# Designing a nanobody against 2-dehydro-3-deoxy-phosphogluconate aldolase

The target is 2-dehydro-3-deoxy-phosphogluconate aldolase from a freshwater metagenome.

Target sequence: MTADTRLPITSVSEIAPQRIVPVLTIKSLDHVDAIASAVIKSGIKNIEVTLRTDVSLEALKKFAGYSELVVGVGSVKNRDDLSRAVDAGAVFAVSPGYMQEIGKLARELNVFYLPGVATSTEIMCAYSDGFEVLKFFPAEQLGGISTLSALAPVFPKVRFIPTGGINGKNVNDYLAKPFIAAVGGSWMFSGDLDLNNAAAVENAVLAAVKQVSSVGERS

Starting nanobody, numbered sequentially along its chain: QVQLQESGGGLVQAGESLRLSCAASGGTFSNLKMGWFRQAPGKEREFVASIDSDGDTTYAMDFVKGRFTISRDNSKNTLYLQMNSLKPEDTAVYYCAARLLVSYDGDDPNKNYWGQGTQVTVSS

Folding the sequences together gives this model.
Amino acid sequence: MTADTRLPITSVSEIAPQRIVPVLTIKSLDHVDAIASAVIKSGIKNIEVTLRTDVSLEALKKFAGYSELVVGVGSVKNRDDLSRAVDAGAVFAVSPGYMQEIGKLARELNVFYLPGVATSTEIMCAYSDGFEVLKFFPAEQLGGISTLSALAPVFPKVRFIPTGGINGKNVNDYLAKPFIAAVGGSWMFSGDLDLNNAAAVENAVLAAVKQVSSVGERS
Amino acid sequence: QVQLQESGGGLVQAGESLRLSCAASGGTFSNLKMGWFRQAPGKEREFVASIDSDGDTTYAMDFVKGRFTISRDNSKNTLYLQMNSLKPEDTAVYYCAARLLVSYDGDDPNKNYWGQGTQVTVSS
């Protein structure tokens, strides 16, 4: 059981009510506090921390220390990745693909799991195992909205979280579609942004929120 | 501040039924995800079942599937746990739990509100 006494997360709306999942690879622990503060103040209140650097697990643990954040792990590729991330405080987990053994462990640990898919066969496999919200990754390289618009009618109970190439220019095109639960991305943390400047980080995250809040996704 | 009060516990024989209630106050009930946990003597508190704020989506652990039913009545601000076919291993203190939806400004999305617990004892 993650956090032993936590009521399980069973829907994306419990993670991302503003329909944004910020996806971040942390290269320096010095950046954690400014990012956490910005995400909390913006009202997003969730973050997906990838397991791509030597400091990733420690960064995840630091983010999990912020009681106002719903903290998840990304880039989960095996059972050990999931176990270590849950021990560090992750309450949701995201894989770039789908491996059944990871999904089974996530259920045992009461961790909300978002498998990644790129093809109809992968959607069929994940759906048959009970996963109805799926990461579509890498979204833009796979054809983005055009591809998802072809897939979604075949899978009417599936909702997608496209990730990969999402930015301010295309985010609302995705969120306008009824089969999109949320978007994943890192565009608010562009390479020009000084991650040590808390005010700049806050402004960047708020800009992303304002852009998305103009879309009536629950109309 | 959300407050929770359980009732309905007691001593029953194996095979009998018992219904737990949890009255909620001090907040908007329809904004709460709710559930039941239990703690047997010498064991850690464990999740039993949860129900979403709309009452339509439930989740329960395998060890109680088919025997326990979680429900809620939003007009009465009350959560229920119907426990059928009780076994001695179901003996525990049962806790009502609630978590606010993350959409509220200033709220801690990870915080559970807890009741005081109600004792269920199942004798063989």
């Amino acid at each position: 059981m993650t956090a032993d006494t936590r009521l399980p997360i069973t829907s994306v709306s419990e993670i991302a009510p503003q329909r944004i999942v910020p996806v971040l690879t942390i290269k320096s622990l010095d950046h954690v506090d400014a990012i956490a503060s910005a995400v909390i103040k913006s009202g997003i209140k969730n973050i997906e921390v990838t397991l791509r650097t030597d400091v990733s697990l420690e960064a995840l643990k630091k983010f999990a220390g912020y009681s106002e954040l719903v903290v998840g792990v990304g880039s989960v590729k095996n059972r050990d990745d999931l176990s270590r991330a849950v021990d560090a405080g992750a309450v949701f987990a995201v894989s770039p693909g789908y491996m059944q053994e990871i999904g089974k462990l996530a259920r045992e640990l009461n961790v909300f799991y978002l498998p990644g898919v790129a093809t109809s066969t992968e959607i069929m496999c994940a759906y048959s195992d009970g996963f109805e919200v799926l990461k579509f990754f890498p979204a833009e390289q796979l054809g983005g909205i055009s591809t998802l618009s072809a897939l979604a009618p075949v899978f009417p109970k599936v909702r997608f979280i496209p990730t990969g190439g999402i930015n301010g220019k295309n985010v609302n095109d995705y969120l306008a579609k009824p089969f999109i639960a949320a978007v994943g991305g890192s565009w608010m943390f562009s390479g020009d942004l000084d991650l040590n400047n808390a005010a700049a980080v806050e402004n960047a995250v708020l800009a992303a929120v304002k852009q998305v809040s103009s879309v009536g996704e629950r109309s | 501040q959300v407050q929770l009060q359980e009732s309905g516990g007691g001593l029953v024989q194996a095979g009998e039924s018992l219904r737990l209630s949890c009255a909620a106050s001090g907040g908007t009930f329809s904004n709460l995800k709710m559930g039941w946990f239990r703690q047997a003597p010498g064991k850690e508190r464990e999740f039993v079942a949860s129900i979403d704020s709309d009452g339509d989506t439930t989740y329960a652990m395998d060890f109680v599937k088919g025997r326990f039913t979680i429900s809620r009545d939003n007009s009465k601000n009350t959560l229920y746990l119907q426990m059928n076919s009780l076994k001695p291993e179901d003996t525990a203190v049962y806790y009502c739990a609630a978590r606010l939806l993350v959409s509220y400004d200033g709220d801690d999305p990870n915080k559970n509100y807890w009741g005081q617990g109600t004792q269920v004892t199942v004798s063989s």

All structures and binding outcomes here come from computation, not measurement.

## 1. L100V/D105G

In the binder's CDR3, L100 makes no lasting contact and D105 grazes target K45. How is L100V/D105G predicted to change binding?

It leaves predicted binding about as is. Neither new residue engages the target, so these side chains probably contribute little. The starting sequence remains the working design.

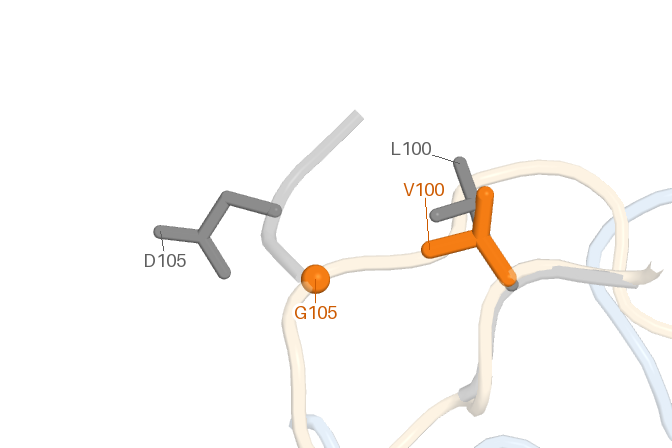
L100V/D105G, with the old binder overlaid on the new pose, shows old side chains in gray and new in orange, while target residues, blue in close-ups, are too distant to appear. Each close-up shows one of several predicted models, with close polar atoms joined by dashes; the text goes by what most predictions agree on, which may be fewer bonds.

## 2. A98W

CDR3 residue A98 brushes target L7. Is A98W expected to outperform the working design?

No, they are predicted to perform alike, and A98 stays. Tryptophan also only brushes L7, suggesting that its bulk adds little to the interface.

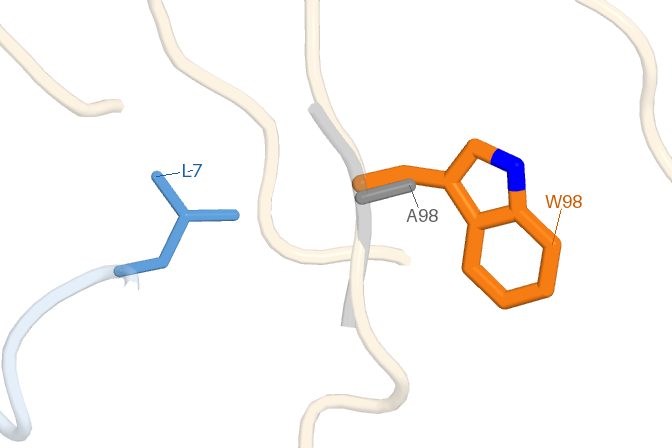
A98W is shown beside target L7.

## 3. M34F/G35A/S50N

M34 and G35 in CDR1 lightly touch target L7, while S50 in CDR2 grazes target L7 and P8. How does M34F/G35A/S50N compare with the working design in predicted affinity?

It falls far short and is dropped. No reliable bound arrangement emerges. The larger side chains may crowd the target loop or disturb the nanobody's fold, but none can be singled out.

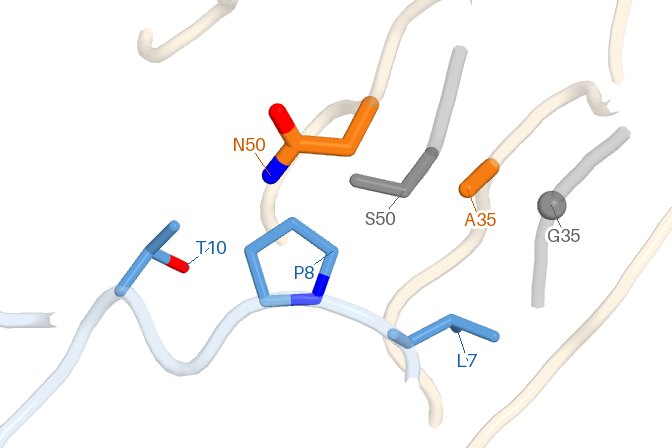
S50N and G35A appear with target L7, P8 and T10.

## 4. R99G

R99 in CDR3 hydrogen-bonds to the target backbone at L7 and P8 and forms a salt bridge with target E14. Gain, loss or no change from R99G?

A large predicted loss, so R99 stays. The complex can no longer be modelled with confidence. Glycine offers neither arginine's charge nor its side-chain hydrogen bonds, so the binder likely loses an anchor.

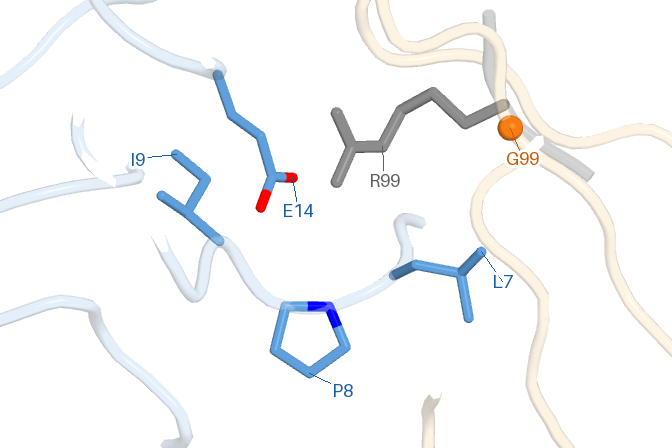
R99G is shown with target L7, P8, I9 and E14.

## 5. G106T

G106 in CDR3 has no consistent target contact. Might G106T be expected to bind more poorly?

No, it is predicted to bind better and becomes the working design. The T106 backbone hydrogen-bonds to target K45, while binder Y104 loses its bond there. Binder V102 now rests against K45, and binder S103 against target P17. Threonine is less flexible than glycine and may steady the loop.

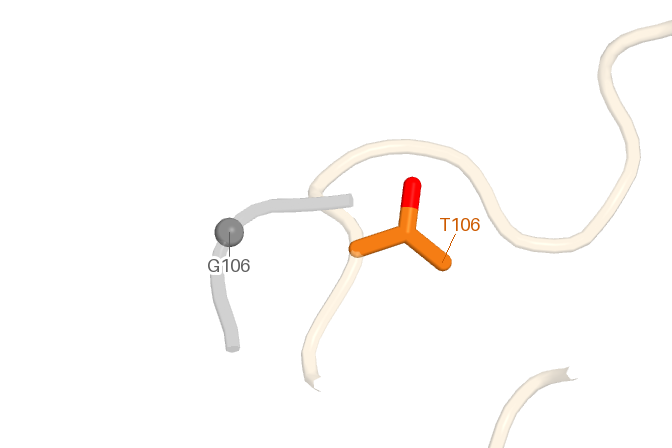
G106T is shown with the old binder overlaid on the new pose and no target residue near enough to draw.

## 6. Y104P/D105E

In CDR3, Y104 now lacks a steady contact and D105 grazes target K45. How does Y104P/D105E look for binding?

Promising: predicted binding improves, and both changes are kept. The backbones of binder P104 and S103 gain hydrogen bonds to K45, which E105 only grazes. Proline may hold the loop's carbonyls toward the lysine, although the effects of the two changes cannot be separated.

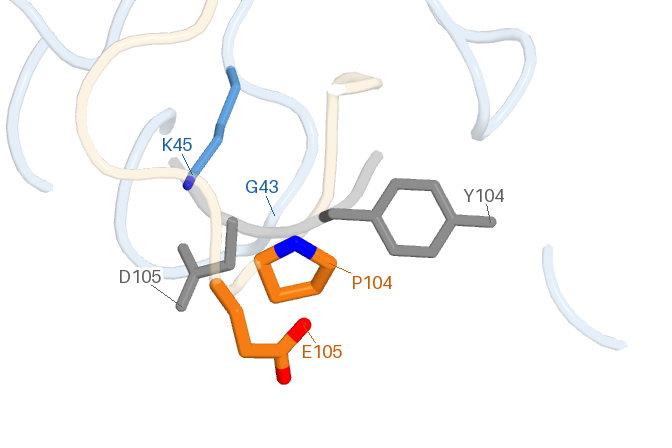
Y104P/D105E appears with target G43 and K45, the old binder overlaid on the new pose.

## 7. V102P

V102 in CDR3 lies against target P17 and K45. What is V102P predicted to do to binding?

It leaves binding much the same and is not adopted. Proline keeps the P17 contact and trades K45 for target E14, apparently an even exchange.

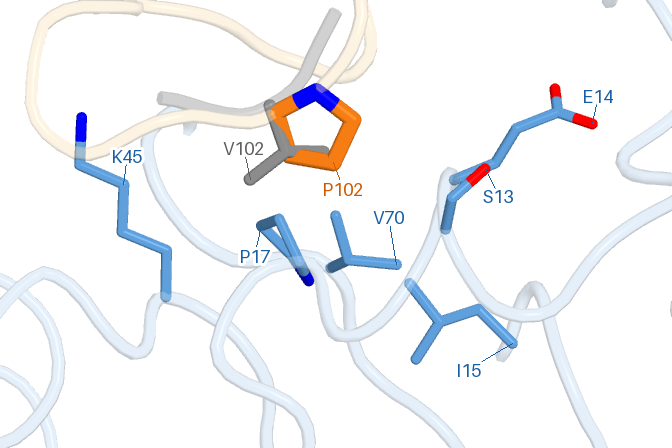
V102P is shown among target residues including E14, P17 and K45.

## 8. V102P/N112V

In CDR3, V102 contacts target P17 and K45, and N112 hydrogen-bonds to the backbone of target T5. Does V102P/N112V outperform the working design in predicted binding?

No, they perform alike, and neither change is kept. P102 again meets target E14 and P17, while V112 only skims target T5 and L7. The bond to T5 seems dispensable, though a regained bond from binder R99 to the target P8 backbone may compensate.

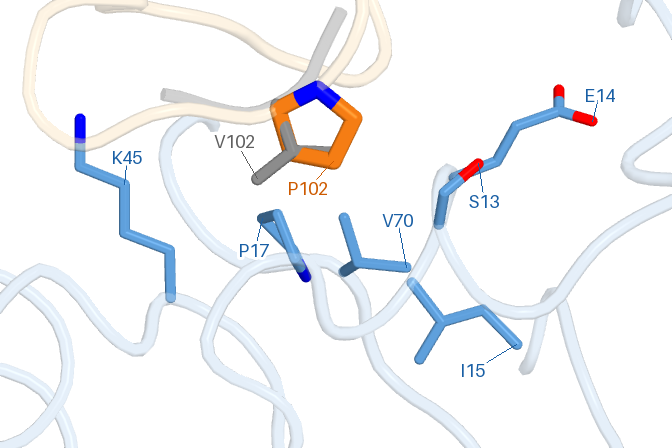
V102P appears near target E14, I15, P17, K45 and V70.

## 9. S103T/D107S

In CDR3, the S103 backbone hydrogen-bonds to target K45, and D107 sits near the similarly charged target E68. How does the modelled affinity of S103T/D107S compare with the working design's?

It matches closely, and the working design stands. S107 removes the likely repulsion, but T103 only grazes target P17 and K45, without the hydrogen bond. These effects may cancel, or both may be small.

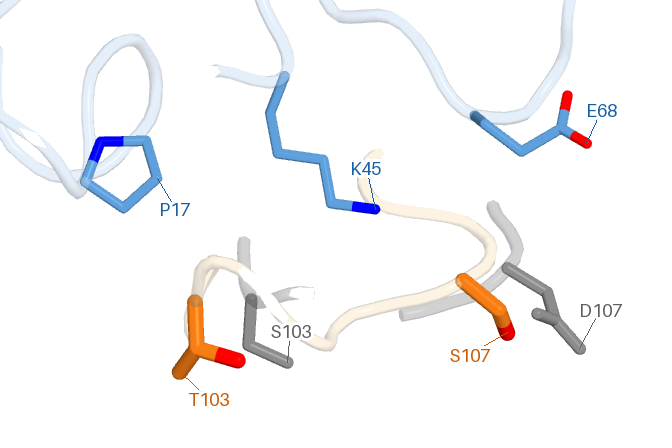
D107S and S103T are shown with target P17, K45 and E68.

## 10. K33V/A97I/S103D

K33 in CDR1 hydrogen-bonds to target T10 and the P8 backbone and forms a salt bridge with target E14. In CDR3, A97 rests on target L7 and the S103 backbone bonds to target K45. Gain, loss or no change from K33V/A97I/S103D?

A large predicted loss, and the changes are discarded. No dependable complex emerges. Valine cannot replace lysine's polar interactions, a plausible cause, but crowding by I97 or the charge of D103 could also contribute.

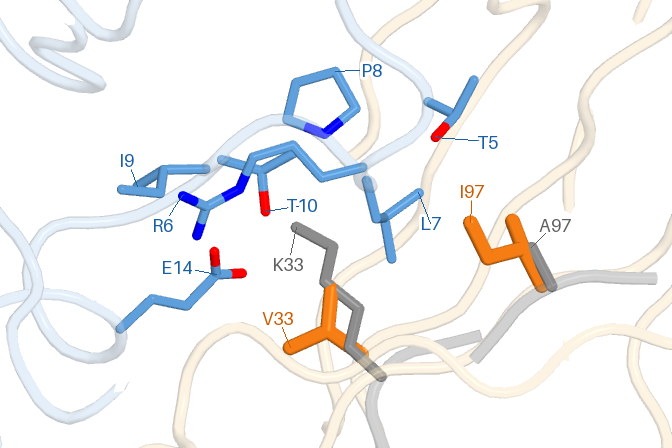
K33V and A97I appear with target T5 through T10 and E14.

## 11. G35I/R99Y

G35 in CDR1 grazes target L7. R99 in CDR3 lies against L7, bonds to its backbone and pairs with target E14. Might G35I/R99Y bind more poorly?

Yes, much poorer binding is expected, and the pair is dropped. The binder's placement becomes uncertain. Tyrosine, like glycine earlier, cannot form the salt bridge, which supports a need for arginine, although I35 may also crowd L7.

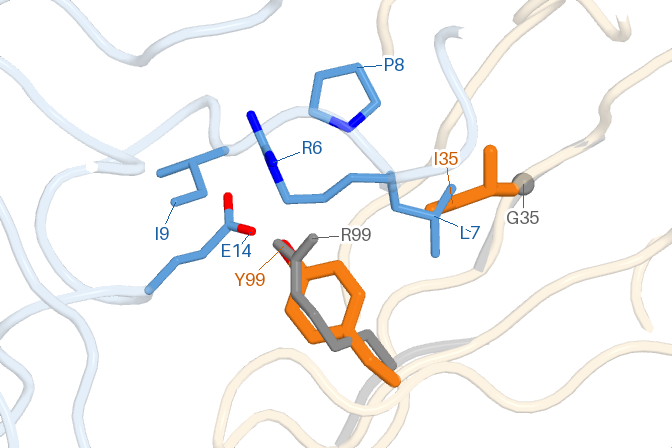
R99Y and G35I are overlaid on the earlier design's pose, beside target R6 through I9 and E14.

## 12. V102T/N110Y

In CDR3, V102 contacts target P17 and K45, and N110 hydrogen-bonds to the backbone of target L69. How does V102T/N110Y look for binding?

Poor: predicted binding deteriorates sharply, so neither change stays. Y110 settles against target R6, I9, V70 and V91, but T102 has no steady contact, and binder S103, P104 and T106 lose their backbone bonds to K45. The bulky tyrosine, the more polar threonine or both may displace the loop.

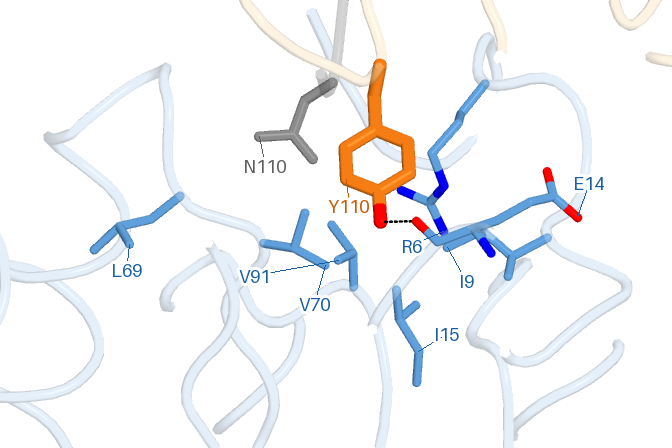
N110Y is shown among target residues including R6, I9, L69, V70 and V91.

## 13. A98D/S103W/N112L

In CDR3, A98 brushes target L7, the S103 backbone bonds to target K45, and N112 bonds to the target T5 backbone. How is A98D/S103W/N112L expected to change binding?

It greatly erodes predicted binding and is set aside. W103 lies against target P17 and K45, and L112 against target T5, R6 and L7, but those hydrogen bonds disappear, as does binder R99's bond to L7. Nonpolar contact may not repay the loss, and a charge near L7 could add a penalty.

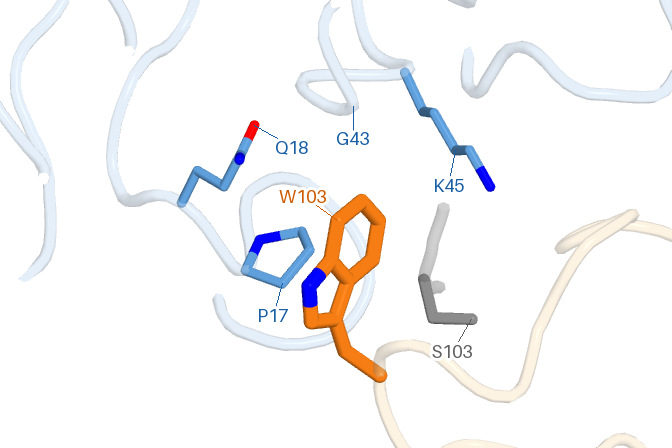
S103W appears with target P17, Q18, G43 and K45.

## 14. S53P/S103T/N112V

S53 in CDR2 makes no lasting contact, while CDR3 residues S103 and N112 bond to target K45 and T5, respectively. Is S53P/S103T/N112V predicted to outperform the working design?

No, they perform alike, and nothing is carried forward. P53 stays unengaged, T103 grazes target P17 and K45, and V112 meets target M1. Binder P104 loses its K45 bond but gains contact with target P17 and Q18, so new packing may offset the missing hydrogen bonds.

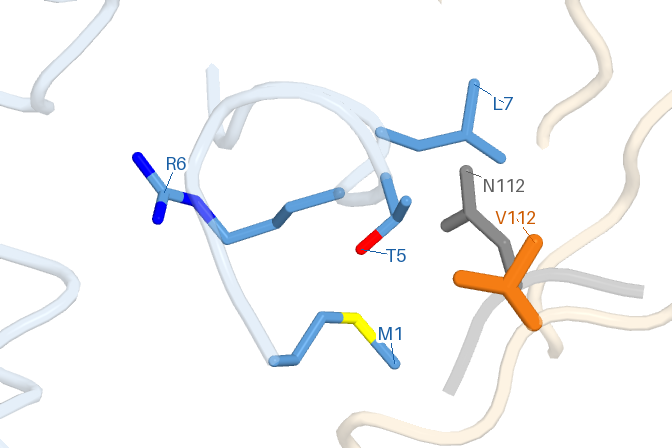
N112V is shown with target M1, T5, R6 and L7.

## 15. L100E/V102P/S103T

In CDR3, L100 has no steady contact, V102 meets target P17 and K45, and the S103 backbone bonds to K45. How does L100E/V102P/S103T compare in predicted affinity?

It outperforms the working design and replaces it. P102 nestles against target E14, I15, P17 and V70, T103 keeps the K45 bond, and binder L101 reaches E14. E100 stays unengaged. The broader packing may explain the gain, but V102P alone made little difference, so no single change earns the credit.

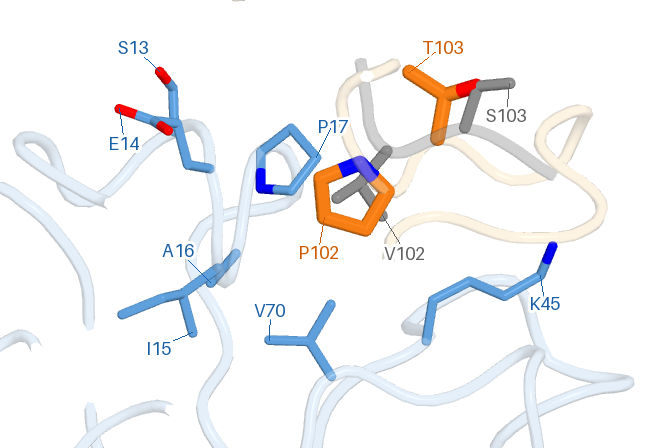
V102P and S103T appear with target S13 through P17, K45 and V70.

## 16. M34I/E105W/D108H

M34 in CDR1 grazes target L7. In CDR3, E105 grazes target K45 and D108 rests against target S67. Gain, loss or no change from M34I/E105W/D108H?

A large predicted loss, and the working design stands. I34 and W105 remain marginal contacts, and H108 only skims S67. These small contact differences do not explain so large a drop.

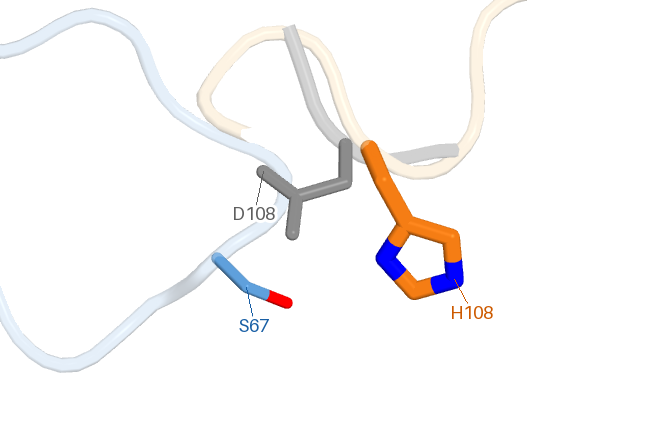
D108H is shown beside target S67.

## 17. A98G/D108Y

In CDR3, A98 brushes target L7 and D108 contacts target S67. Might A98G/D108Y be expected to bind more poorly?

Yes, far poorer binding is predicted, and neither change is kept. G98 still brushes L7 and Y108 lies against target S67 and E68, but binder N110 loses its bond to the S67 backbone. Both designs replacing D108 fare badly, hinting that aspartate supports the loop, though neither isolates it and G98 may add flexibility.

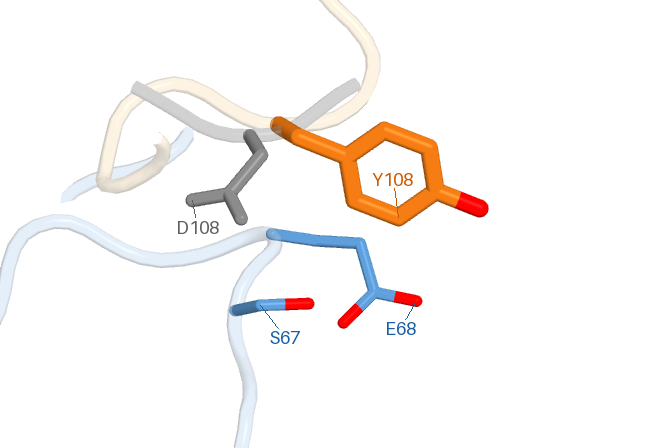
D108Y appears with target S67 and E68.

## What this target wants from a binder

Design 15 is the best overall, with far better predicted binding than the start. It carries L100E/V102P/S103T/Y104P/D105E/G106T, all in CDR3.

Final sequence: QVQLQESGGGLVQAGESLRLSCAASGGTFSNLKMGWFRQAPGKEREFVASIDSDGDTTYAMDFVKGRFTISRDNSKNTLYLQMNSLKPEDTAVYYCAARELPTPETDDPNKNYWGQGTQVTVSS

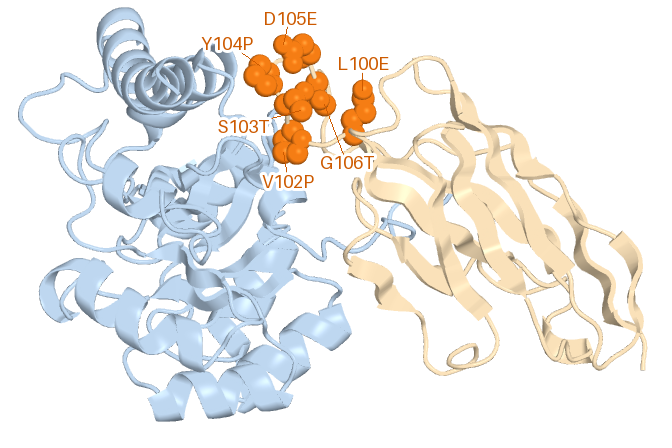
The final complex shows the target in pale blue, the binder in pale orange and side chains that differ from the start as orange spheres.

The predictions favor positively charged hydrogen-bond donors at binder positions 33 and 99, where lysine and arginine pair with target E14 and grip the L7 to T10 stretch. Binder F37, F47, Y59 and W114 supply aromatic packing along that same target loop, alongside the small A97.

They also favor a CDR3 with compact, less flexible residues: P102 fits against target E14, I15, P17 and V70, while T103, P104 and T106 offer their backbones to target K45. Binder D108, P109 and N110 are best retained against target S67 to V70. Binder positions 100, 107 and 112 tolerate some substitutions.

The predictions argue against removing K33 or R99 and, less certainly because the changes came in groups, against enlarging binder G35 or placing aromatic side chains at 103, 108 or 110. In these designs, extra contact from such bulky residues does not make up for lost hydrogen bonds.